The surface we are covering is largely hydrophobic: a helix bearing leucines and a tryptophan, the edge of a strand beside it, and some neighbouring loops. It belongs to a STAS/SEC14 domain-containing protein from Bdellovibrionales.

Here is the target: MKGVTMHDIVENQGSYLGIRLAGTIDQEEYKNLMNRLRTKLKTFDHIDLLVDFTDCDRITLGALWEDLKFDLQNFRAVRNFAIVGNSDKLKMLDPLSEPFVSGEAKFFKKEDEDKARKWVH

And here is the starting minibinder, 94 residues long: MLFAIFMPLEVEPPDKEELEKEAKEYYEKIKDDEEFLEGFLEALQESIERLEKKKEYLDEIEDENAEETKEAIDLIIDFLEDVKEKIEEWKEEQ

Predicted starting complex, target first:
């Protein structure tokens, strides 16, 4: 069975954007997400971003292609990047080095999502 | 941006023919901006090197999920290398 592709805008205020990803993120869904970021950058100099990928299981290389294009065209436009997930996923990401952000990228457990939101602002 | 979260996820192999076609279309859009094109190639190489270092880290930890994560990383590296090689090839054909 092919996975269900979704993203959900949890909160969108000023330069801050909170997003939840679930299921399989494919190229079309990711392109739509990147276009939302491009629209926000028409008004703001940067984005502070929270992405909750706790329920995201799979991603396609097409989505990676869209991410690469965005990151190079909008180099360092994301300032602070909070990454929320479960402990099993997070331990594989350490140490984090994210050259495409202008601030910091940090990991948070799902139960610490409120701390993540506070930190990213 | 998603590079940070790709590694703990299952990576679905691409339709190589479709992605090559899209990469060619993108190359045609950016090819006349030589500075941007060289920066794009440099970023691909830096990303590959960072992923190789991540694999070295995963070799040092004793976690049964590390092998699965390294397999995902290898798919991503292969993709980035393929993109880099194709762009270099097309650049030489001009």
């Amino acid at each position: 069975m092919k996975g269900v592709t979704m993203h959900d805008i949890v909160e969108n205020q000023g330069s801050y954007l909170g997003i939840r990803l679930a299921g399989t993120i494919d190229q079309e869904e990711y392109k739509n997400l990147m276009n939302r970021l491009r629209t926000k950058l028409k008004t703001f100099d940067h984005i502070d971003l929270l992405v909750d990928f706790t329920d995201c299981d799979r991603i396609t290389l097409g989505a990676l292609w869209e991410d690469l294009k965005f990151d190079l065209q909008n180099f360092r436009a994301v300032r602070n990047f909070a990454i929320v997930g479960n402990s099993d996923k997070l331990k594989m990401l350490d140490p984090l080095s994210e050259p495409f952000v202008s601030g910091e990228a940090k990991f948070f457990k799902k139960e610490d999502e409120d701390k993540a939101r506070k930190w990213v602002h | 941006m998603l590079f940070a979260i790709f590694m703990p996820l299952e990576v679905e192999p691409p339709d190589k023919e479709e992605l090559e076609k899209e990469a060619k279309e993108y190359y045609e859009k950016i090819k006349d901006d030589e500075e941007f094109l060289e920066g794009f190639l440099e970023a691909l190489q830096e990303s590959i090197e960072r992923l190789e270092k991540k694999k070295e880290y995963l070799d040092e930890i004793e976690d049964e999920n590390a092998e699965e994560t390294k397999e995902a990383i290898d798919l991503i590296i292969d993709f980035l290398e393929d993109v880099k090689e194709k762009i270099e090839e097309w650049k030489e054909e001009q």

The binder meets this surface with an extended N-terminal loop, a short strand and three helices. Every structure and outcome we discuss comes from a computer prediction, and none from a laboratory measurement. Each trial makes substitutions in the best binder so far, which we call the parent, and is judged against it.

We begin with F40Q, in the binder's second helix, where the phenylalanine rests against target L72. Binding to the target under F40Q is predicted to be severely impaired. The variant cannot be placed reliably, so we have no new contacts to inspect. Probably a polar amide is a poor replacement for an aromatic ring against this greasy helix.

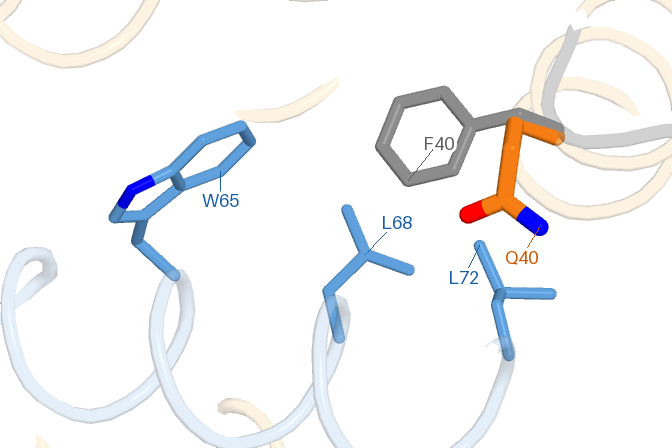
F40Q laid onto the parent's pose, with the old side chain in gray, the new one in orange, and target W65, L68 and L72 in blue. Each close-up shows one of several predicted models, with close polar atoms joined by dashes; a bond that most other predictions lack is treated as absent in the text.

The second trial combines L9F, L75Y and F79W. Binder L9, in the loop, touches target F53, C56 and D57. In the binder's third helix, L75 grazes target L61, and F79 lies on target L61, L64 and W65. For this combination, the model expects binding to fall sharply. Again there is no dependable structure. All three side chains grow, so crowding is plausible, but we cannot single one out.

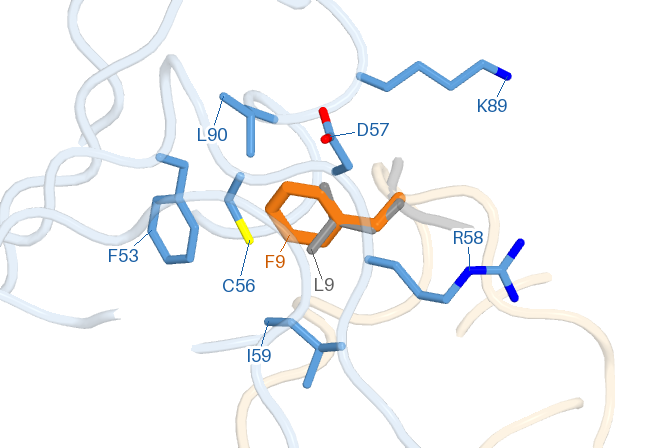
L9F near target F53, C56, D57 and I59.

Now take A66M, in the third helix, where the alanine has no consistent contact with the target. The binder with A66M is a weaker predicted hit than the parent. Methionine finds no lasting partner either, so the contacts leave this result unexplained.

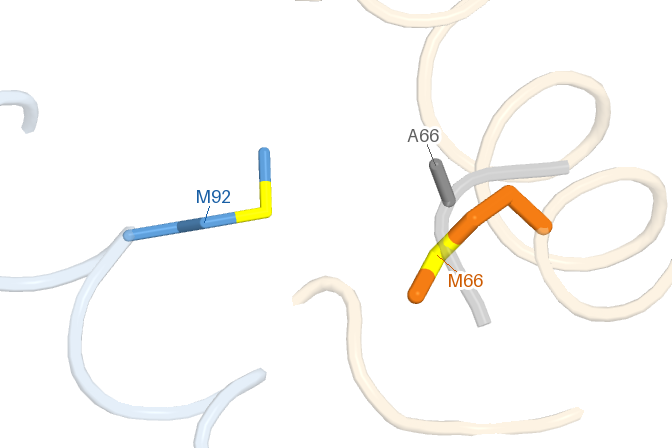
A66M shown with target M92.

Next come F6W, R50M and I76Y together. In the binder's loop, F6 brushes target I59; in its helices, R50 leans on target P99 and I76 on target L64. Carrying these substitutions, the binder forms a weaker predicted interaction than the parent does. The methionine still reaches target P99, while the tryptophan only skims target L64 and the tyrosine leaves it for a glancing touch on target L68. Lost packing at binder position 76 may contribute, though the effects are entangled.

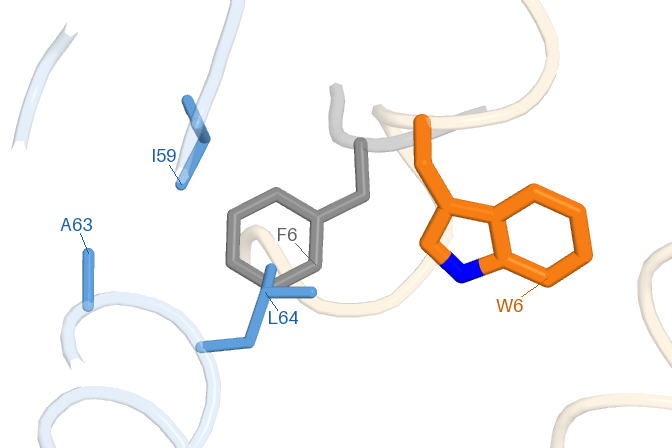
F6W with target I59, A63 and L64.

The fifth trial is L9W alone, replacing the leucine that sits against target F53, C56 and D57. Predicted binding under L9W is impaired. The tryptophan lies on target R58 and I59 instead, and binder E10 stops packing against that arginine. It seems the large ring cannot use the leucine's site and disturbs its neighbour.

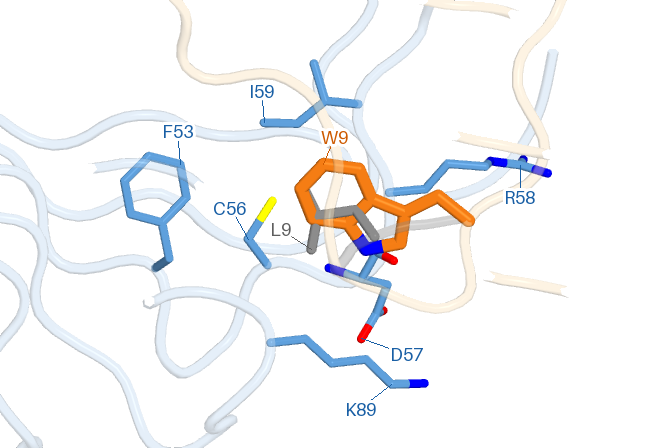
L9W among target F53, C56, D57, R58 and I59.

Move one position along, to E10L. This glutamate is in the binder's strand, pairing its backbone with target D57 and I59, while its side chain lies along target R58 and forms a salt bridge with it. For E10L, the model expects binding to fall. Leucine still touches the arginine, but the salt bridge and backbone pairing are gone. That suggests a side chain can influence whether the backbone beneath it pairs with the target.

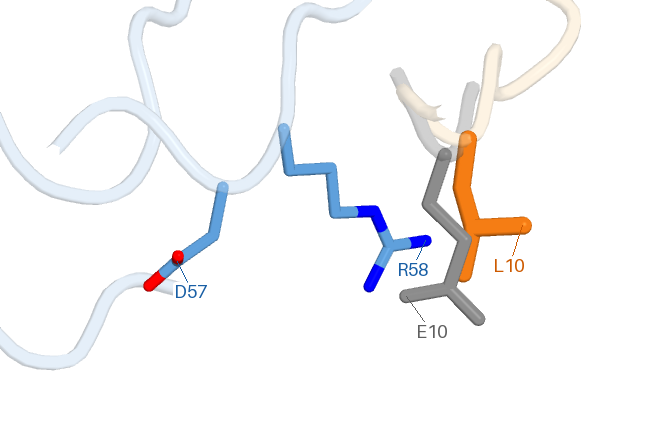
E10L beside target D57 and R58.

In the first helix we have A23I, at an alanine facing target W65. The binder with A23I is a stronger predicted hit, and it becomes the parent. Isoleucine meets the same tryptophan, and binder E12 gains a backbone hydrogen bond to target L61. The larger hydrophobic side chain probably covers the ring more fully, which may help seat the nearby strand.

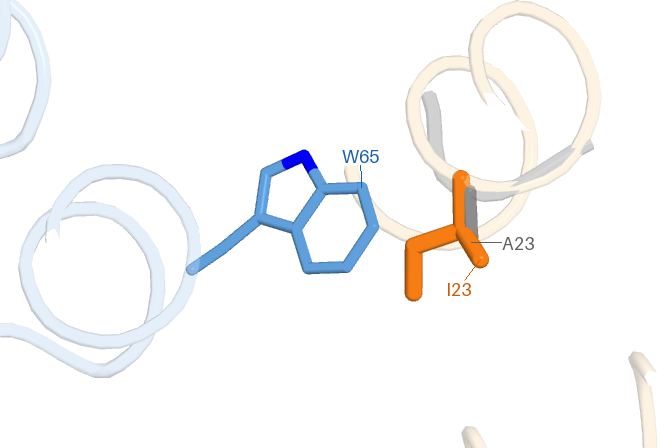
A23I against target W65.

Trial eight brings E10D, A66I and I76F. In the parent, binder E10 pairs with target D57 and I59 and lies along R58, binder A66 grazes target M92, and binder I76 contacts target L64. Carrying all three, the binder forms a weaker modelled interaction than the parent. The phenylalanine keeps target L64, and the new isoleucine has no stable contact. Aspartate makes a salt bridge to target R58, yet its backbone pairing is lost, as is the bond from binder E12 to target L61. Charge alone may be insufficient here, although the other substitutions could share the blame.

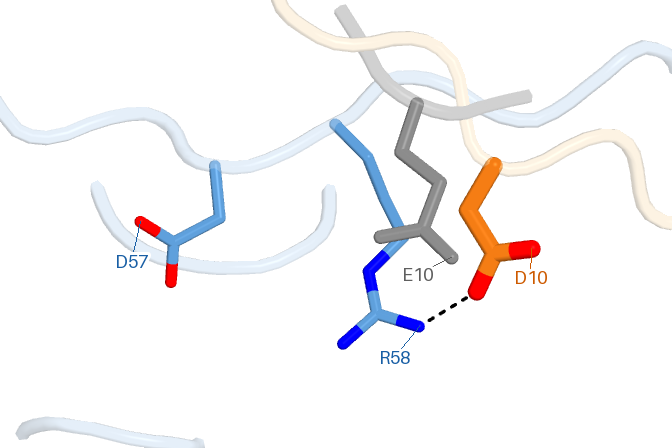
E10D next to target D57 and R58.

Back in the loop, F6H replaces a phenylalanine that, in this parent, nestles against target I59 and L64. Binding under F6H is computed to be impaired. Histidine makes only slight contact with target C56, the binder shifts, and its M1 loses a backbone hydrogen bond to target D71. A smaller, more polar ring likely anchors the loop less well.

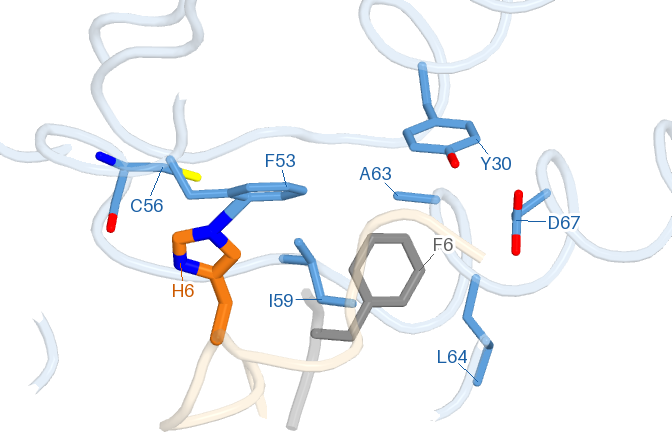
F6H with target F53, C56, I59 and L64.

How about L2I? The leucine, near the binder's tip, touches target Y30, D67 and F81. For L2I, the model expects binding to hold about level, and we keep the parent. Isoleucine only brushes target D67 and D71, while binder L19 picks up target G62 and binder A43 picks up target F100. Those gains may offset the looser local fit.

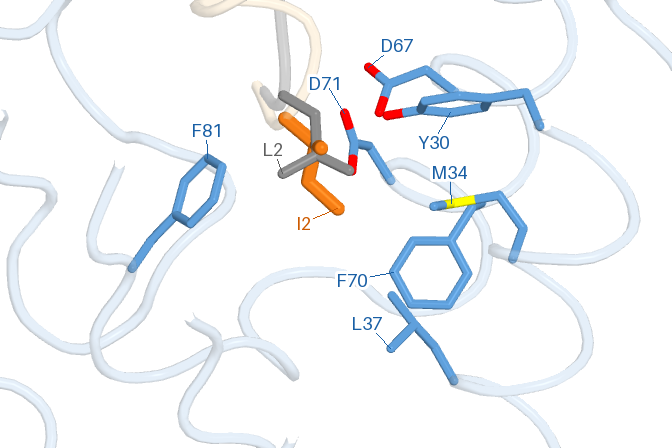
L2I among target Y30, D67, D71 and F81.

We return to the strand with E10W, where the glutamate pairs with target D57 and I59 and rests on R58. The binder with E10W is a far weaker predicted hit than the parent. Tryptophan lies against target R58 and I59 without the backbone pairing. The binder also moves, losing the salt bridge from its D63 to target K91 and the contact from its I76 to target L64. As with leucine and aspartate, the strand comes unpaired at this position, and the added bulk may spread the disturbance.

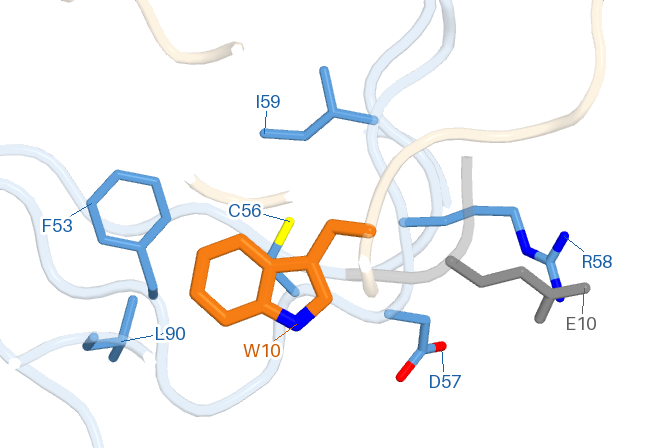
E10W near target D57, R58 and I59.

Trial twelve is A43L, in the second helix, where alanine touches target L72. Carrying A43L, the binder forms a stronger predicted interaction than the parent, so we carry it forward with A23I. Leucine keeps that contact and extends to target D71 and F100. Filling this mostly hydrophobic space apparently outweighs the loss of binder Y26's hydrogen bond to target Q73 and binder R50's contact with target P99.

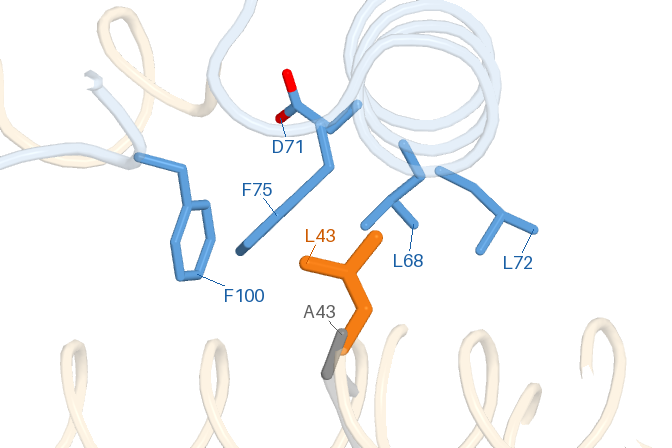
A43L with target L68, D71, L72, F75 and F100.

Now L9G, at a leucine that currently contacts target C56, D57 and I59. Predicted binding under L9G is greatly impaired. Glycine hardly reaches target D57, and binder P8 and L19 lose hold of target M92 and L61, respectively. Removing the side chain presumably costs packing and loosens the chain just before the strand. Taken with the tryptophan result, this points to a medium-sized residue here.

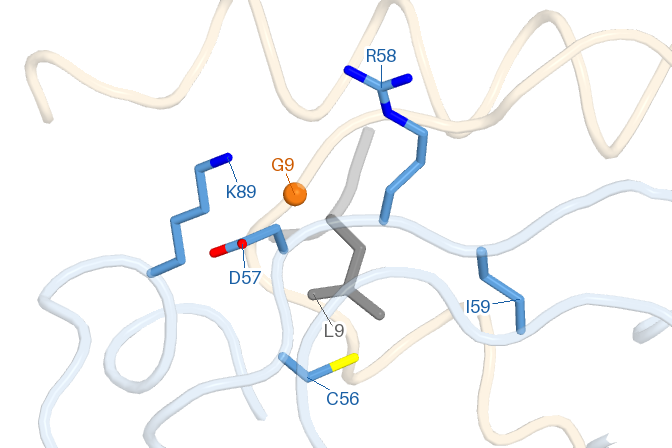
L9G alongside target C56, D57, R58 and I59.

The next trial joins A4Y, F6I and Y26V. Binder A4 and F6 have no persistent target contacts in this parent, while Y26, in the first helix, spans target W65, K69 and L72. For this set, the model expects binding to fall steeply. The binder repositions, with valine retaining only target L72, the new tyrosine grazing target I59, and isoleucine meeting target M92. Losing the aromatic cover over the target helix is a plausible cause, but this trial does not isolate it.

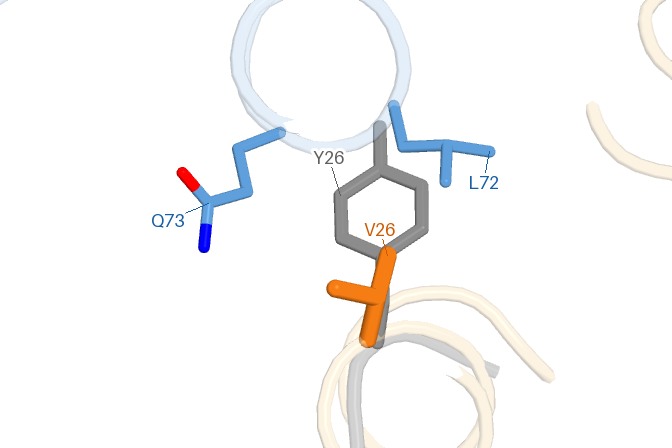
Y26V with target L72 and Q73, the parent laid onto the variant's pose.

Then we have M7P, G39F and D63H. Binder M7, in the N-terminal loop, touches target L93, and G39, in the second helix, just reaches target L72. Binder D63, in the loop before the third helix, contacts target M92 and forms a salt bridge with target K91. The binder with these substitutions is a stronger predicted hit, and all three pass into the parent. Phenylalanine covers target L72 and F75. Histidine keeps target M92 and trades the salt bridge for hydrogen bonds to target D88, including its backbone. Proline has no regular contact, though it might stiffen the loop. Any of these could account for the gain.

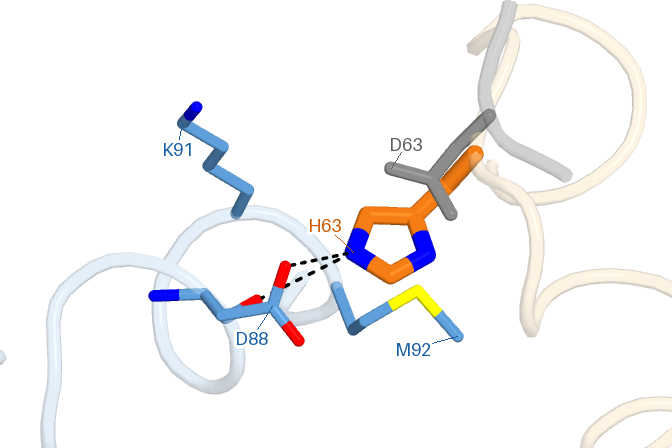
D63H beside target D88, K91 and M92.

Consider I5E, at a loop isoleucine tucked against target F81, I83 and E98. Carrying I5E, the binder forms a weaker computed interaction than the parent. Glutamate touches target I83 and P95 through S97, and hydrogen bonds to target L96 and S97. Meanwhile, binder L9 loses its backbone bond to target D57. The new hydrogen bonds probably do not repay the cost of bringing a charge into hydrophobic surroundings.

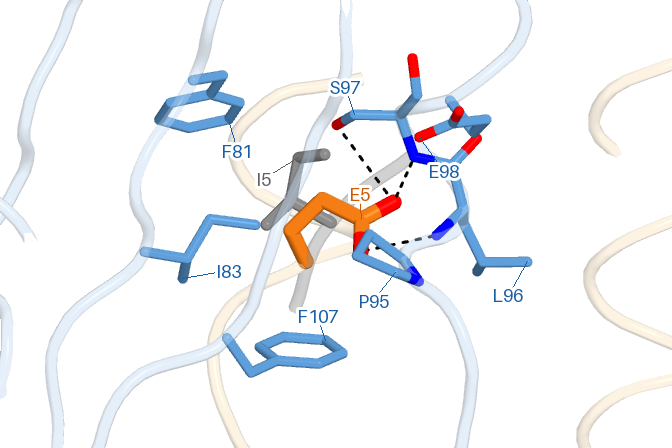
I5E among target F81, I83, L96, S97 and E98.

In the third helix, L80V changes a leucine that only lightly touches target L68. Binding under L80V is predicted to be impaired. Valine skims target L64 and L68, binder F40 and L43 both lose target L68, and binder R50 loses its salt bridge to target D94. The leucine may matter indirectly, by supporting the binder's second helix.

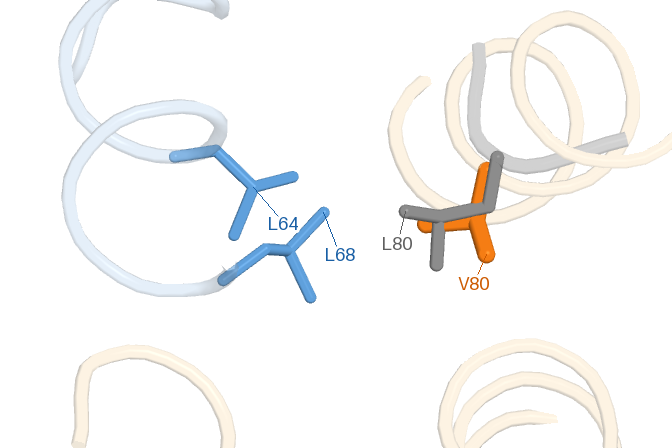
L80V near target L64 and L68.

Trial eighteen is F6K, with the phenylalanine now lying against target F53 and L93. For F6K, the model expects binding to fall a long way. Lysine scarcely contacts target L90, and binder F3, A4 and I5 lose their contacts with target D67, F100 and E98, respectively. The phenylalanine's partners vary between parents, so its exact seat is uncertain. Still, lysine and histidine both suggest that this loop prefers a nonpolar side chain here.

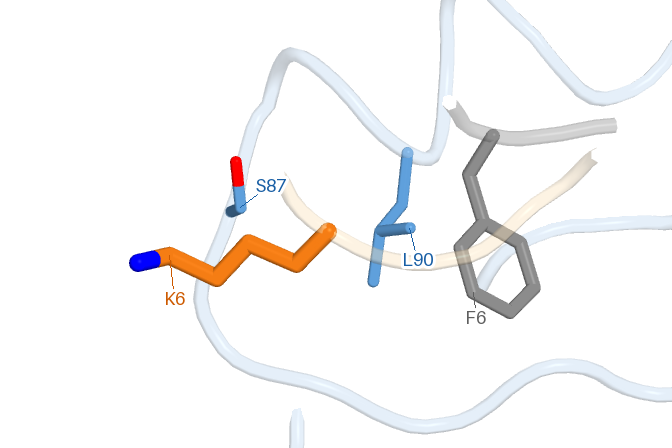
F6K with target S87 and L90, the parent laid onto the variant's pose.

That leaves us with a best design carrying M7P, A23I, G39F, A43L and D63H. It is predicted to bind far better than the start, and its interface is modelled with confidence.

Here is its sequence: MLFAIFPPLEVEPPDKEELEKEIKEYYEKIKDDEEFLEFFLELLQESIERLEKKKEYLDEIEHENAEETKEAIDLIIDFLEDVKEKIEEWKEEQ

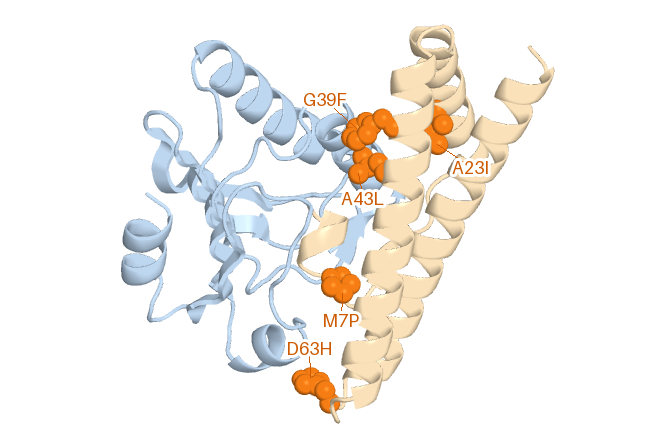
The whole final complex, with the target in pale blue, the binder in pale orange, and side chains that differ from the start as orange spheres.

So what does this target want? The predictions favor hydrophobic cover over its helix from L61 to L72, extending to its F75 and F100. On the binder, that means isoleucine at 23, leucine at 43 and phenylalanine at 40, with leucine at 80 as likely support. Binder Y26, F39, I76 and F79 line the same surface, and H63 hydrogen bonds to target D88, though these positions were only changed in combinations.

Along the target's strand, the predictions favor backbone pairing through binder positions 9 to 12, with leucine at 9 and glutamate at 10 facing target R58. In the binder's loop they favor isoleucine at 5 and phenylalanine at 6, while position 2 accepts leucine or isoleucine. They disfavor polar or charged residues at binder positions 5, 6 and 40, a very large or absent side chain at 9, and replacements at 10 that unpair the strand. Added bulk is predicted to help most clearly where a small helical residue already faces a hydrophobic part of the target.